# Designing an antibody Fv against an archaeal UspA domain-containing protein

The target was a UspA domain-containing protein from Archaea: MKKVLVAVDGSEYSERAFEYSFEDAKKLNHKLKILSVVQSTAYGGEILERALKSRVKRAEEFTEKLKKKAEKEGVDVDSKIITGVNVSTEIAKFAEENDYDLIVMGSRGKTELGTIHLGSVSEGVVRRAHCSVLIVR

The starting Fv, its heavy (HC) and light (LC) chains each numbered sequentially: VH: EVHLVESGGALVKPGGSLKLSCAASGFTISKYSMSWVRQTPDKRLEWVATISRKESRIYYPDSVKGQFTISRDNAKNTLYLQMSSLKSEDTAMYYCSIGERRTMAYWGQGTSVTVSS VL: DVLMTQTPLSLPVSLGDQASISCKSSQSPGNVIIVALREWYLQKPGQSPKLLVYKVALRASGVPDRFSGSGSGTDFTLKISRVEAEDLGTYYCFQHFALSSAFGGGTKLEIK

Structure prediction before any mutation:
Amino acid sequence: MKKVLVAVDGSEYSERAFEYSFEDAKKLNHKLKILSVVQSTAYGGEILERALKSRVKRAEEFTEKLKKKAEKEGVDVDSKIITGVNVSTEIAKFAEENDYDLIVMGSRGKTELGTIHLGSVSEGVVRRAHCSVLIVR
Amino acid sequence: EVHLVESGGALVKPGGSLKLSCAASGFTISKYSMSWVRQTPDKRLEWVATISRKESRIYYPDSVKGQFTISRDNAKNTLYLQMSSLKSEDTAMYYCSIGERRTMAYWGQGTSVTVSS
Amino acid sequence: DVLMTQTPLSLPVSLGDQASISCKSSQSPGNVIIVALREWYLQKPGQSPKLLVYKVALRASGVPDRFSGSGSGTDFTLKISRVEAEDLGTYYCFQHFALSSAFGGGTKLEIK
């Protein structure tokens, strides 16, 4: 059974990536996990910690919304929220440590990877990943 | 300083079985995916099997699925390939390989398997 | 399984020439972009294959900058800007995709 990690940040692009992965999981019986990495700082004070907690709570809300959408259609989807200074590093590390076969992400911006337009996070994941990365437009 | 040494290649009759080993030295295999690749007499390369560092993911092409079994023993720093129901088309030089992020950065010298009547 | 079509099968060159080797996979994922693990290997006579390029365009350690990889969609290419004698041998493309992987058929780079 293929293990698929979909990285989401609450944006329209990441939601399209989830929807693609979810439809694939329905058809092909994939094991799907939603990952949200909330960016933190290496150095922080009380104000930055409250801002981080607020962003984590927001991530819990949008990942839970996506999980419920999948459950309504009979697809069991797991989720995980982690914090980290470098978002792309954390996504790639999580995928490798847990032996995922595929990382799925949304498309956001420009890159130097040929004709592909990637945001900075997705470019970083592509450069670091141990497995294939699927970019949904 | 990375050394991979395959062994166990032999002349085998059709229908026979054979177990190949790949001993690693100069490093520990526990953090790497490992693969078997064979080269047929016509020089084509064929990927045969891949196993993840923790054995949680094992991959085969359809051509050998159900016929070959890849395994690893991280404590012995060794990779294995169990082959059964061997056919003449399984005649090849068998290489093991290792690399970060499922690459095949380092290859052994190979062990020869011949399946012939 | 994925079918990899590699061209040309034989590429005769003079030293100092540019060389280009092409690989095409049978898999074409419509409205999505796969940034697959795509690799190039060189096998010199009497030796095991060696990794040249991974992740489409990243050179392996010790590989000269005259080697460059590129590609998009189902197609990817290895270019050698100035062929040297040490570059002669058989080149193989390789593509990882999820649970299926395949080599191309090989390209023999040789002196004409």
């Amino acid at each position: 059974m293929k293990k698929v990690l979909v990285a989401v940040d609450g944006s329209e692009y990441s939601e399209r990536a989830f929807e693609y992965s979810f439809e694939d999981a329905k058809k092909l019986n994939h094991k799907l996990k939603i990952l949200s990495v909330v960016q933190s700082t290496a150095y922080g004070g009380e104000i930055l910690e409250r801002a981080l907690k607020s962003r984590v709570k927001r991530a819990e809300e949008f990942t839970e919304k996506l999980k419920k959408k999948a459950e309504k259609e009979g697809v069991d989807v797991d989720s995980k929220i982690i914090t980290g200074v470098n978002v792309s590093t954390e996504i790639a590390k999580f995928a490798e440590e847990n032996d995922y076969d595929l990382i799925v992400m949304g498309s956001r911006g420009k890159t130097e990877l040929g004709t592909i337009h990637l945001g900075s996070v997705s470019e970083g994941v592509v450069r670091r990943a141990h497995c294939s990365v699927l970019i949904v437009r | 300083e990375v050394h991979l040494v395959e062994s166990g290649g032999a002349l085998v009759k059709p229908g026979g079985s054979l177990k190949l080993s790949c001993a690693a030295s100069g490093f520990t295999i526990s953090k790497y995916s490992m693969s078997w690749v064979r080269q047929t007499p016509d020089k084509r390369l064929e990927w045969v099997a891949t196993i993840s560092r923790k054995e949680s993911r094992i991959y085969y092409p359809d051509s050998v699925k159900g016929q070959f079994t890849i395994s690893r023993d991280n404590a012995k720093n060794t990779l294995y390939l169990q082959m059964s129901s061997l056919k003449s088309e399984d005649t090849a030089m068998y290489y093991c390989s290792i690399g970060e992020r499922r690459t095949m950065a380092y290859w052994g010298q190979g062990t020869s398997v011949t399946v012939s009547s | 399984d994925v079918l990899m079509t590699q061209t040309p099968l034989s590429l005769p060159v003079s030293l100092g020439d540019q060389a280009s080797i092409s690989c095409k996979s049978s898999q074409s994922p419509g409205n999505v972009i796969i940034v697959a693990l795509r690799e190039w290997y060189l096998q010199k006579p009497g030796q095991s294959p060696k990794l040249l390029v991974y992740k489409v365009a990243l050179r392996a350690s010790g590989v000269p900058d005259r080697f460059s990889g590129s590609g998009s969609g189902t197609d990817f290419t290895l270019k050698i800007s100035r062929v040297e004698a040490e570059d002669l041998g058989t080149y193989y493309c390789f593509q990882h995709f999820a649970l299926s992987s395949a080599f191309g058929g090989g390209t023999k780079l040789e002196i004409k």

Every structure and binding effect here was computed, and none was measured.

## 1. CDR-H2 and CDR-L3

Our first candidate combined HC Arg57His with LC Leu99Arg and was predicted to be damaging. It could not be placed reliably on the target. HC Arg57 had formed a salt bridge with target Asp101, which histidine would struggle to replace. LC Leu99 had rested against target Lys2, potentially an awkward neighbour for arginine.

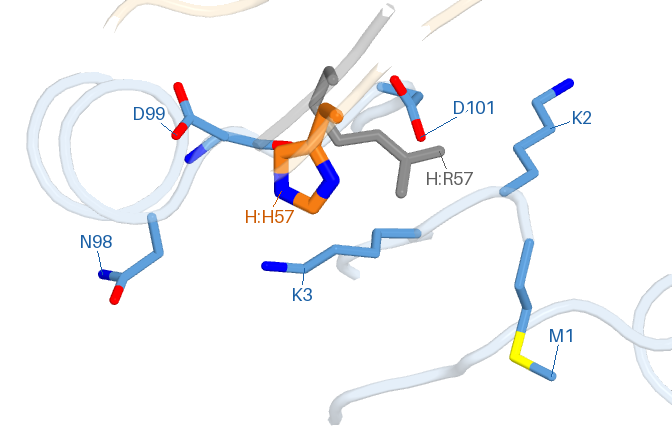
HC Arg57His near target Met1, Lys3, Asp99 and Asp101, with the old side chain gray, the new one orange and target residues blue. Each close-up shows one of several predicted models, with close polar atoms joined by dashes; the text follows the consensus of the predictions, so the two can differ.

## 2. CDR-H2 and CDR-L1

HC Ser52Lys with LC Ile33Leu was predicted to be tolerated. Where serine had only grazed target Asp99, lysine made salt bridges to both Asp99 and Asp101. However, HC Ser56 lost its hydrogen bond to that same Asp99, and LC Leu33 kept target Ile116 but let go of Arg137. Perhaps gains and losses cancelled. The starting design remained the incumbent.

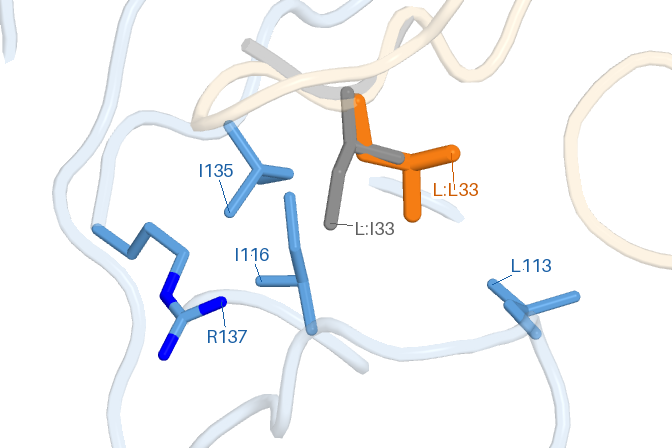
LC Ile33Leu beside target Ile116, Ile135 and Arg137.

## 3. CDR-H2 and CDR-H3

Next came two aromatics, HC Arg57Phe and HC Arg102Tyr, together predicted to be damaging. No dependable pose emerged. HC Arg102 had only skimmed the target, so I would suspect position 57, where phenylalanine could reproduce neither the salt bridge to target Asp101 nor the hydrogen bond to the Met1 backbone.

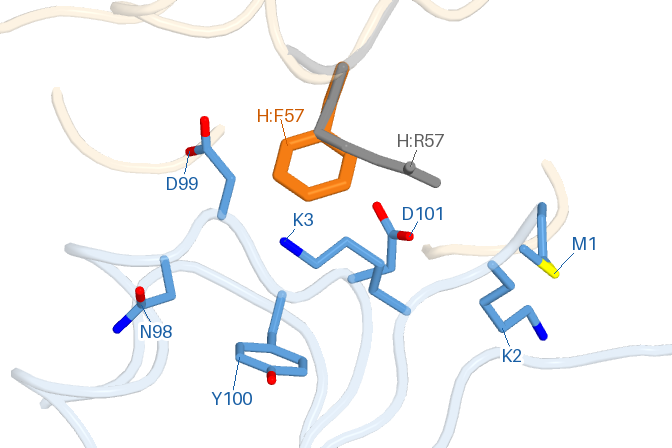
HC Arg57Phe overlaid on the incumbent's pose, near target Met1, Asp99 and Asp101.

## 4. CDR-L1

For LC Asn31Glu with LC Ile33Met, the predicted effect was damaging, with the binding geometry unresolved. LC Asn31 had merely brushed target Arg137, while LC Ile33 had packed against it and bonded backbone to backbone with target Ile135. Flexible methionine may have supported this strand-like pairing less well than branched isoleucine.

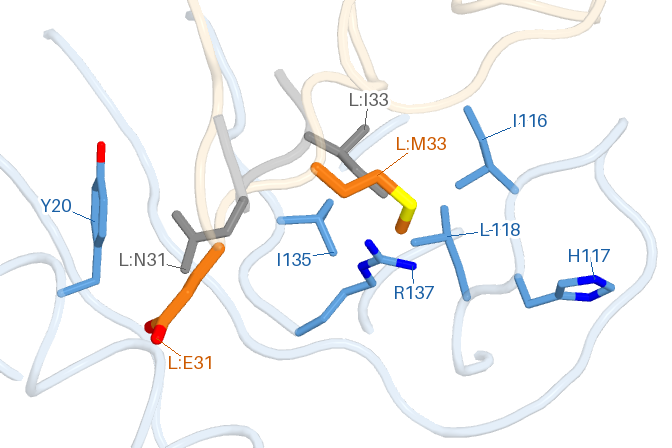
LC Asn31Glu and Ile33Met near target Ile116, Ile135 and Arg137.

## 5. CDR-L1 and CDR-L3

LC Val35Ile with LC Leu99Gly was predicted to be advantageous and became the incumbent. LC Ile35 kept valine's packing on target Val126 and its backbone bond to Val133, and now packed against Val133 too. Glycine gave up the contact with target Lys2, but neighbouring LC Ala98 gained a backbone hydrogen bond to that lysine and packed against target Leu102. Removing a side chain may have let the loop settle, although either mutation could explain the gain.

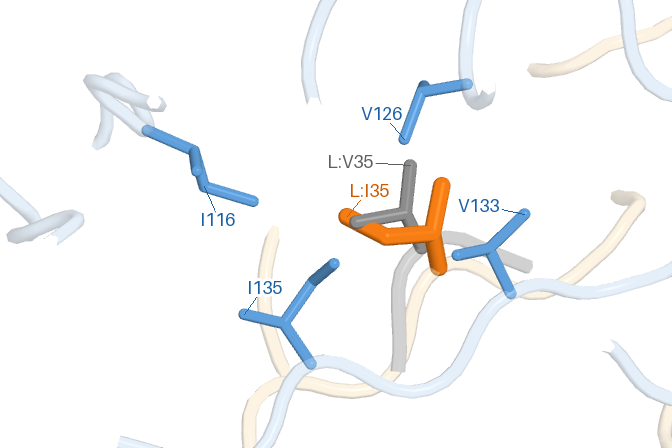
LC Val35Ile among target Ile116, Val126, Val133 and Ile135.

## 6. CDR-H2 and CDR-L1

The pairing of HC Ser52Asp and LC Val32Ile was predicted to be tolerated, leaving the incumbent in place. Aspartate brought a like charge close to target Asp99. Meanwhile, isoleucine added target Val136 to valine's contacts with Tyr20 and Leu134. The extra packing may have offset the repulsion.

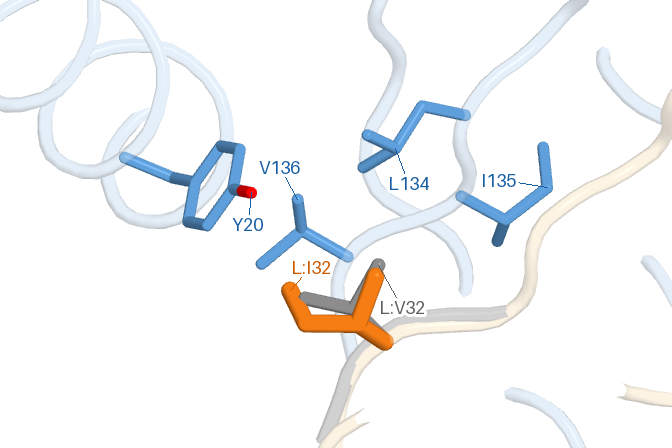
LC Val32Ile against target Tyr20, Leu134 and Val136.

## 7. CDR-H3 and CDR-L1

Together, HC Arg102Lys, LC Ile35Gln and LC Leu37Val were predicted to be severely damaging, and gave no credible pose. In the incumbent, HC Arg102 had paired with target Asp101, and LC Leu37 had packed against target Cys131. My main suspect is glutamine, a polar group aimed at the hydrophobic target residues Val126 and Val133.

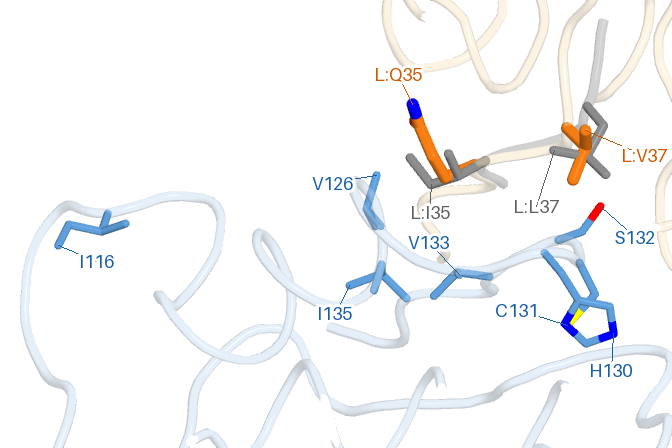
LC Ile35Gln and Leu37Val near target Val126, Cys131 and Val133.

## 8. CDR-L1

LC Ile33Gln, alongside the reversion LC Ile35Val, was predicted to be damaging. Valine retained isoleucine's contacts. Glutamine kept the backbone bond to target Ile135 but lost the packing on Ile116 and Arg137, and LC Asn31 lost its backbone bond to target Arg137. This suggests that backbone pairing here needed hydrophobic support.

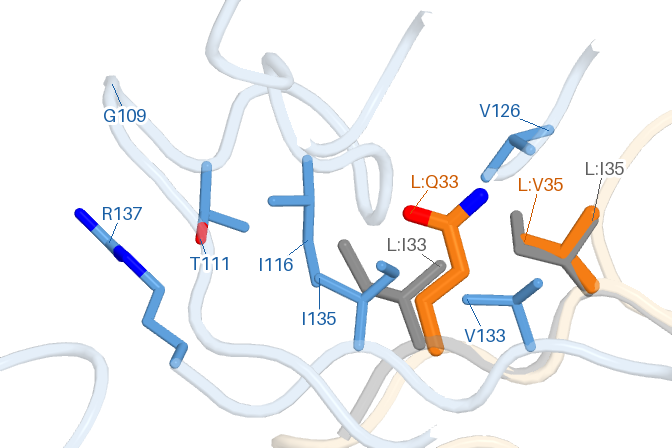
LC Ile33Gln and Ile35Val near target Ile116, Val126, Val133 and Arg137.

## 9. CDR-H2 and CDR-L1

This candidate carried HC Arg57Lys, LC Asn31Phe and LC Val32Asp, a set predicted to be damaging. Its placement was uncertain. Lysine kept the charge facing target Asp101, but lacked arginine's broad hydrogen-bonding group. Phenylalanine might have disturbed the backbone bond to target Arg137, and aspartate put a charge where valine had met target Tyr20 and Leu134.

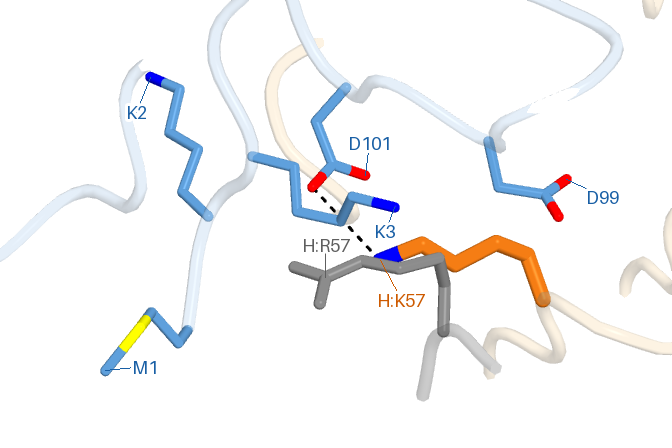
HC Arg57Lys near target Met1, Lys3, Asp99 and Asp101.

## 10. CDR-L2 and CDR-L3

With LC Lys55Trp and LC Phe97His, the prediction was strongly damaging, and no pose could be trusted. LC Lys55 had hydrogen-bonded to the backbone of target Arg127 and Ala129 at a helix end, a job poorly suited to tryptophan. LC Phe97 had packed against target Leu102 and Ser132, where histidine would offer less hydrophobic surface.

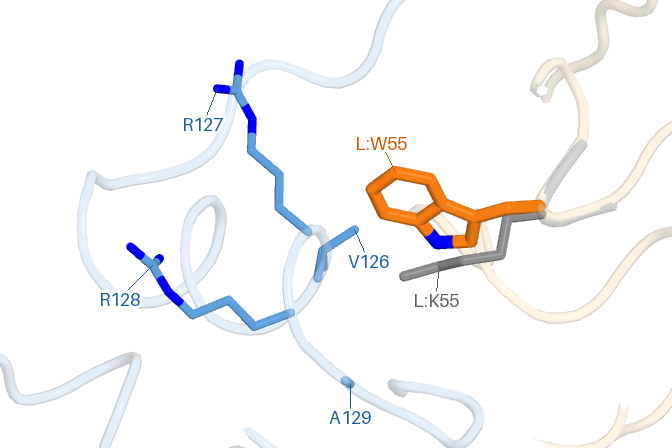
LC Lys55Trp overlaid on the incumbent's pose, beside target Arg127 and Ala129.

## 11. CDR-H2 and CDR-L1

HC Arg53Lys, HC Tyr59Ser and LC Ser28Ile were jointly predicted to be damaging. Lysine lost arginine's salt bridge to target Asp99 and only brushed Glu96. Serine lost tyrosine's packing and hydrogen bond with target Asp101, while LC position 28 made no lasting contact either way. The loosened hold on both aspartates was the likely cost.

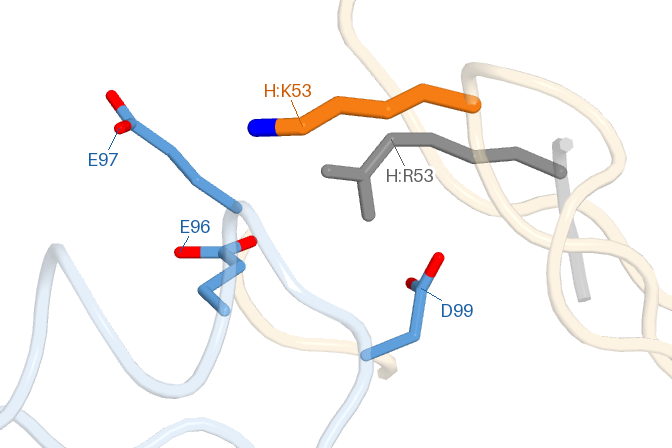
HC Arg53Lys near target Glu96, Glu97 and Asp99.

## 12. CDR-H2 and CDR-H3

We then had HC Ser56Gly with HC Arg102Asn, predicted to be damaging. Glycine removed a hydrogen bond to target Asp99. Asparagine surrendered the salt bridge to target Asp101 and only grazed His130. Again both aspartates lost a partner, though we cannot apportion the effect.

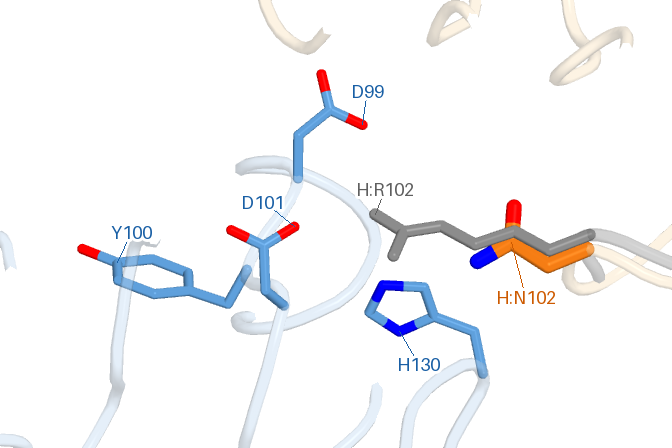
HC Arg102Asn near target Asp99, Asp101 and His130.

## 13. CDR-L1 and CDR-L3

LC Asn31Ile plus LC Ser100Thr was predicted to be highly damaging, with no reliable pose. LC Ser100 had made no persistent contact, and LC Asn31 had bonded to target Arg137 through its backbone. Isoleucine may have disfavored the required loop shape, but the contacts alone do not explain so large an effect.

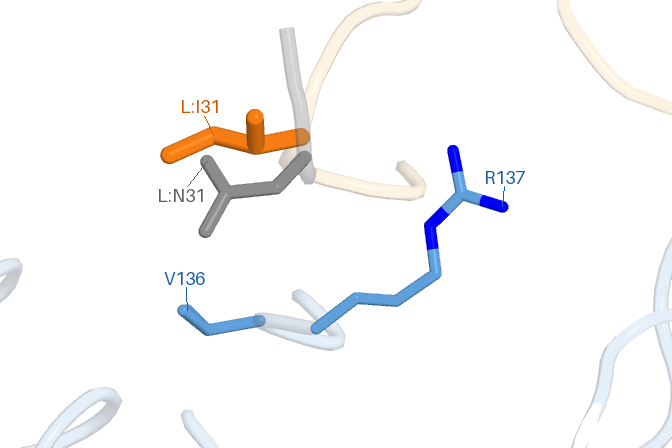
LC Asn31Ile beside target Val136 and Arg137.

## 14. CDR-L1 and CDR-L3

For LC Ser28Leu with LC Ala98Glu, the predicted result was severely damaging, and the complex was poorly defined. LC Ser28 had lacked a stable target contact. LC Ala98, however, had sat against target Leu102 with its backbone bonded to Lys2. Glutamate was probably too large and charged for that spot.

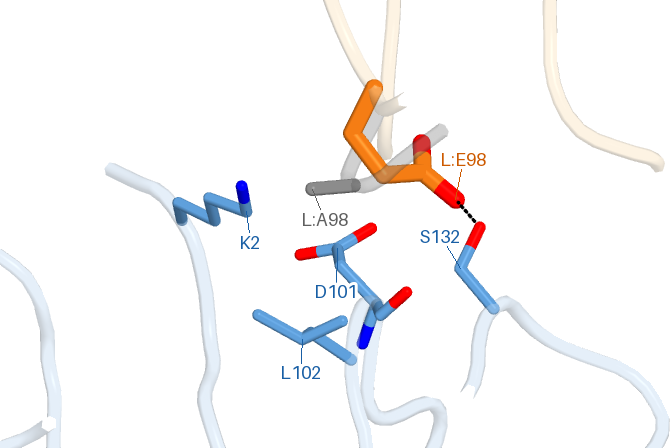
LC Ala98Glu near target Lys2, Asp101, Leu102 and Ser132.

## 15. CDR-H2 and CDR-L3

HC Ser52Lys returned with LC His96Ser and LC Ser100Asn. The trio was predicted to be strongly advantageous and became the incumbent. Lysine again bridged target Asp99 and Asp101, and HC Arg53 and Lys54 closed in on that Asp99. LC Ser96 lost histidine's backbone hydrogen bond to target Ser132, while LC Asn100 newly brushed target Lys2. The salt bridges look persuasive, but they had also appeared in candidate 2 without a net predicted gain, so the accompanying mutations or the background probably mattered.

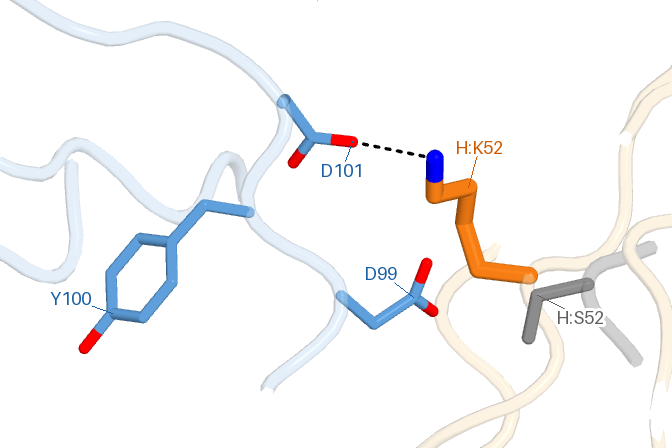
HC Ser52Lys beside target Asp99, Tyr100 and Asp101.

## 16. CDR-H2 and CDR-L1

Combining HC Lys54Asn, HC Arg57Lys and LC Ile33Ala was predicted to be heavily damaging, leaving no convincing pose. HC Lys54 had packed against target Asp99, HC Arg57 had bridged both target aspartates, and LC Ile33 had packed against target Ile116 and Ile135. Shortening all three plausibly weakened the acidic and hydrophobic sites at once.

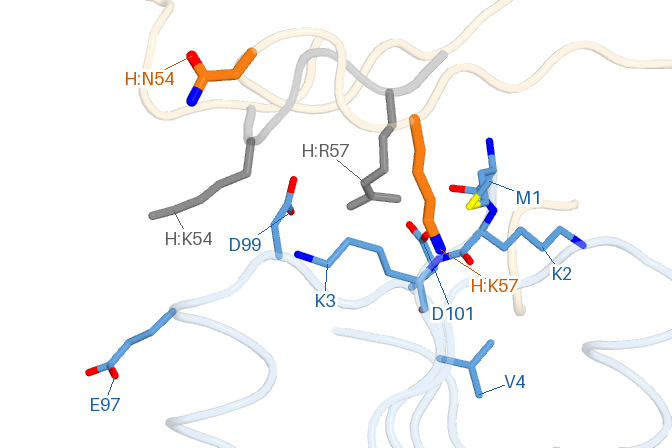
HC Lys54Asn and Arg57Lys overlaid on the incumbent's pose, near target Lys3, Asp99 and Asp101.

## 17. CDR-H3 and CDR-L1

HC Arg102Asn with LC Ala36Pro was predicted to be advantageous and was carried forward. Unlike in candidate 12, HC Arg102 no longer had a salt bridge to lose, and asparagine gained a hydrogen bond to the target His130 backbone. Proline, like alanine, only grazed target Ser132, but may have stiffened the loop. HC Arg101 and LC Gly30 also gained hydrogen bonds, to target Arg128 and Arg137 respectively.

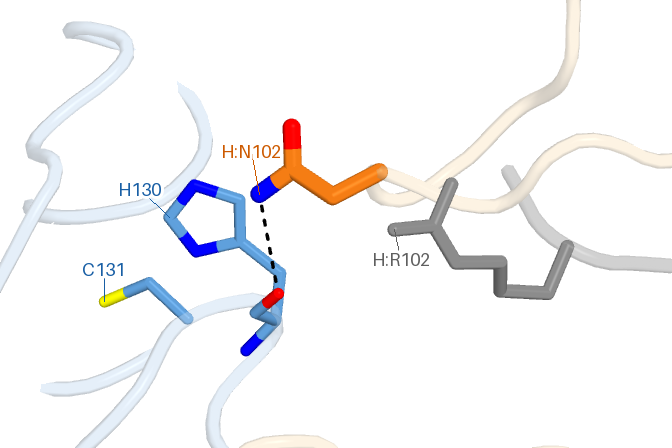
HC Arg102Asn near target His130 and Cys131, with the preceding binder overlaid on this candidate's pose.

## What the predictions favored

Candidate 17 was the best overall, with a confidently modelled interface and predicted binding far better than at the start. It carried HC Ser52Lys and Arg102Asn, with LC Val35Ile, Ala36Pro, His96Ser, Leu99Gly and Ser100Asn.

Its sequence was: VH: EVHLVESGGALVKPGGSLKLSCAASGFTISKYSMSWVRQTPDKRLEWVATIKRKESRIYYPDSVKGQFTISRDNAKNTLYLQMSSLKSEDTAMYYCSIGERNTMAYWGQGTSVTVSS VL: DVLMTQTPLSLPVSLGDQASISCKSSQSPGNVIIIPLREWYLQKPGQSPKLLVYKVALRASGVPDRFSGSGSGTDFTLKISRVEAEDLGTYYCFQSFAGNSAFGGGTKLEIK

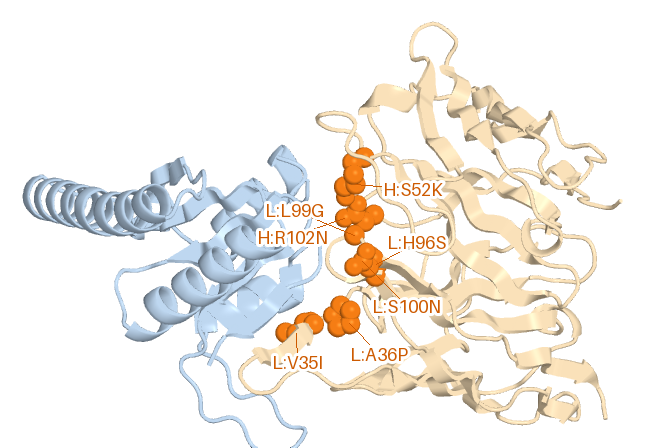
The final complex, with the target pale blue, the binder pale orange and side chains that differ from the start as orange spheres.

So what did this target want? Around its Asp99 and Asp101, the predictions favored positive charges and hydrogen-bond donors: HC Lys52, Arg53, Lys54, Arg57 and Tyr59. Along its Val133 to Arg137 stretch, they favored backbone pairing from CDR-L1, supported by branched hydrophobic side chains at LC 32, 33 and 35. Near its Arg127 to His130, they favored donors to the backbone: LC Lys55, HC Arg101 and, in the final setting, HC Asn102. Against its Leu102, they favored hydrophobic LC Phe97 and small LC Ala98.

Since mutations always came in groups, the warnings are inferences. The predictions argued against replacing HC Arg57, even with lysine, or LC Asn31, against bulk or charge at LC 98, and against polar side chains at LC 32, 33 and 35.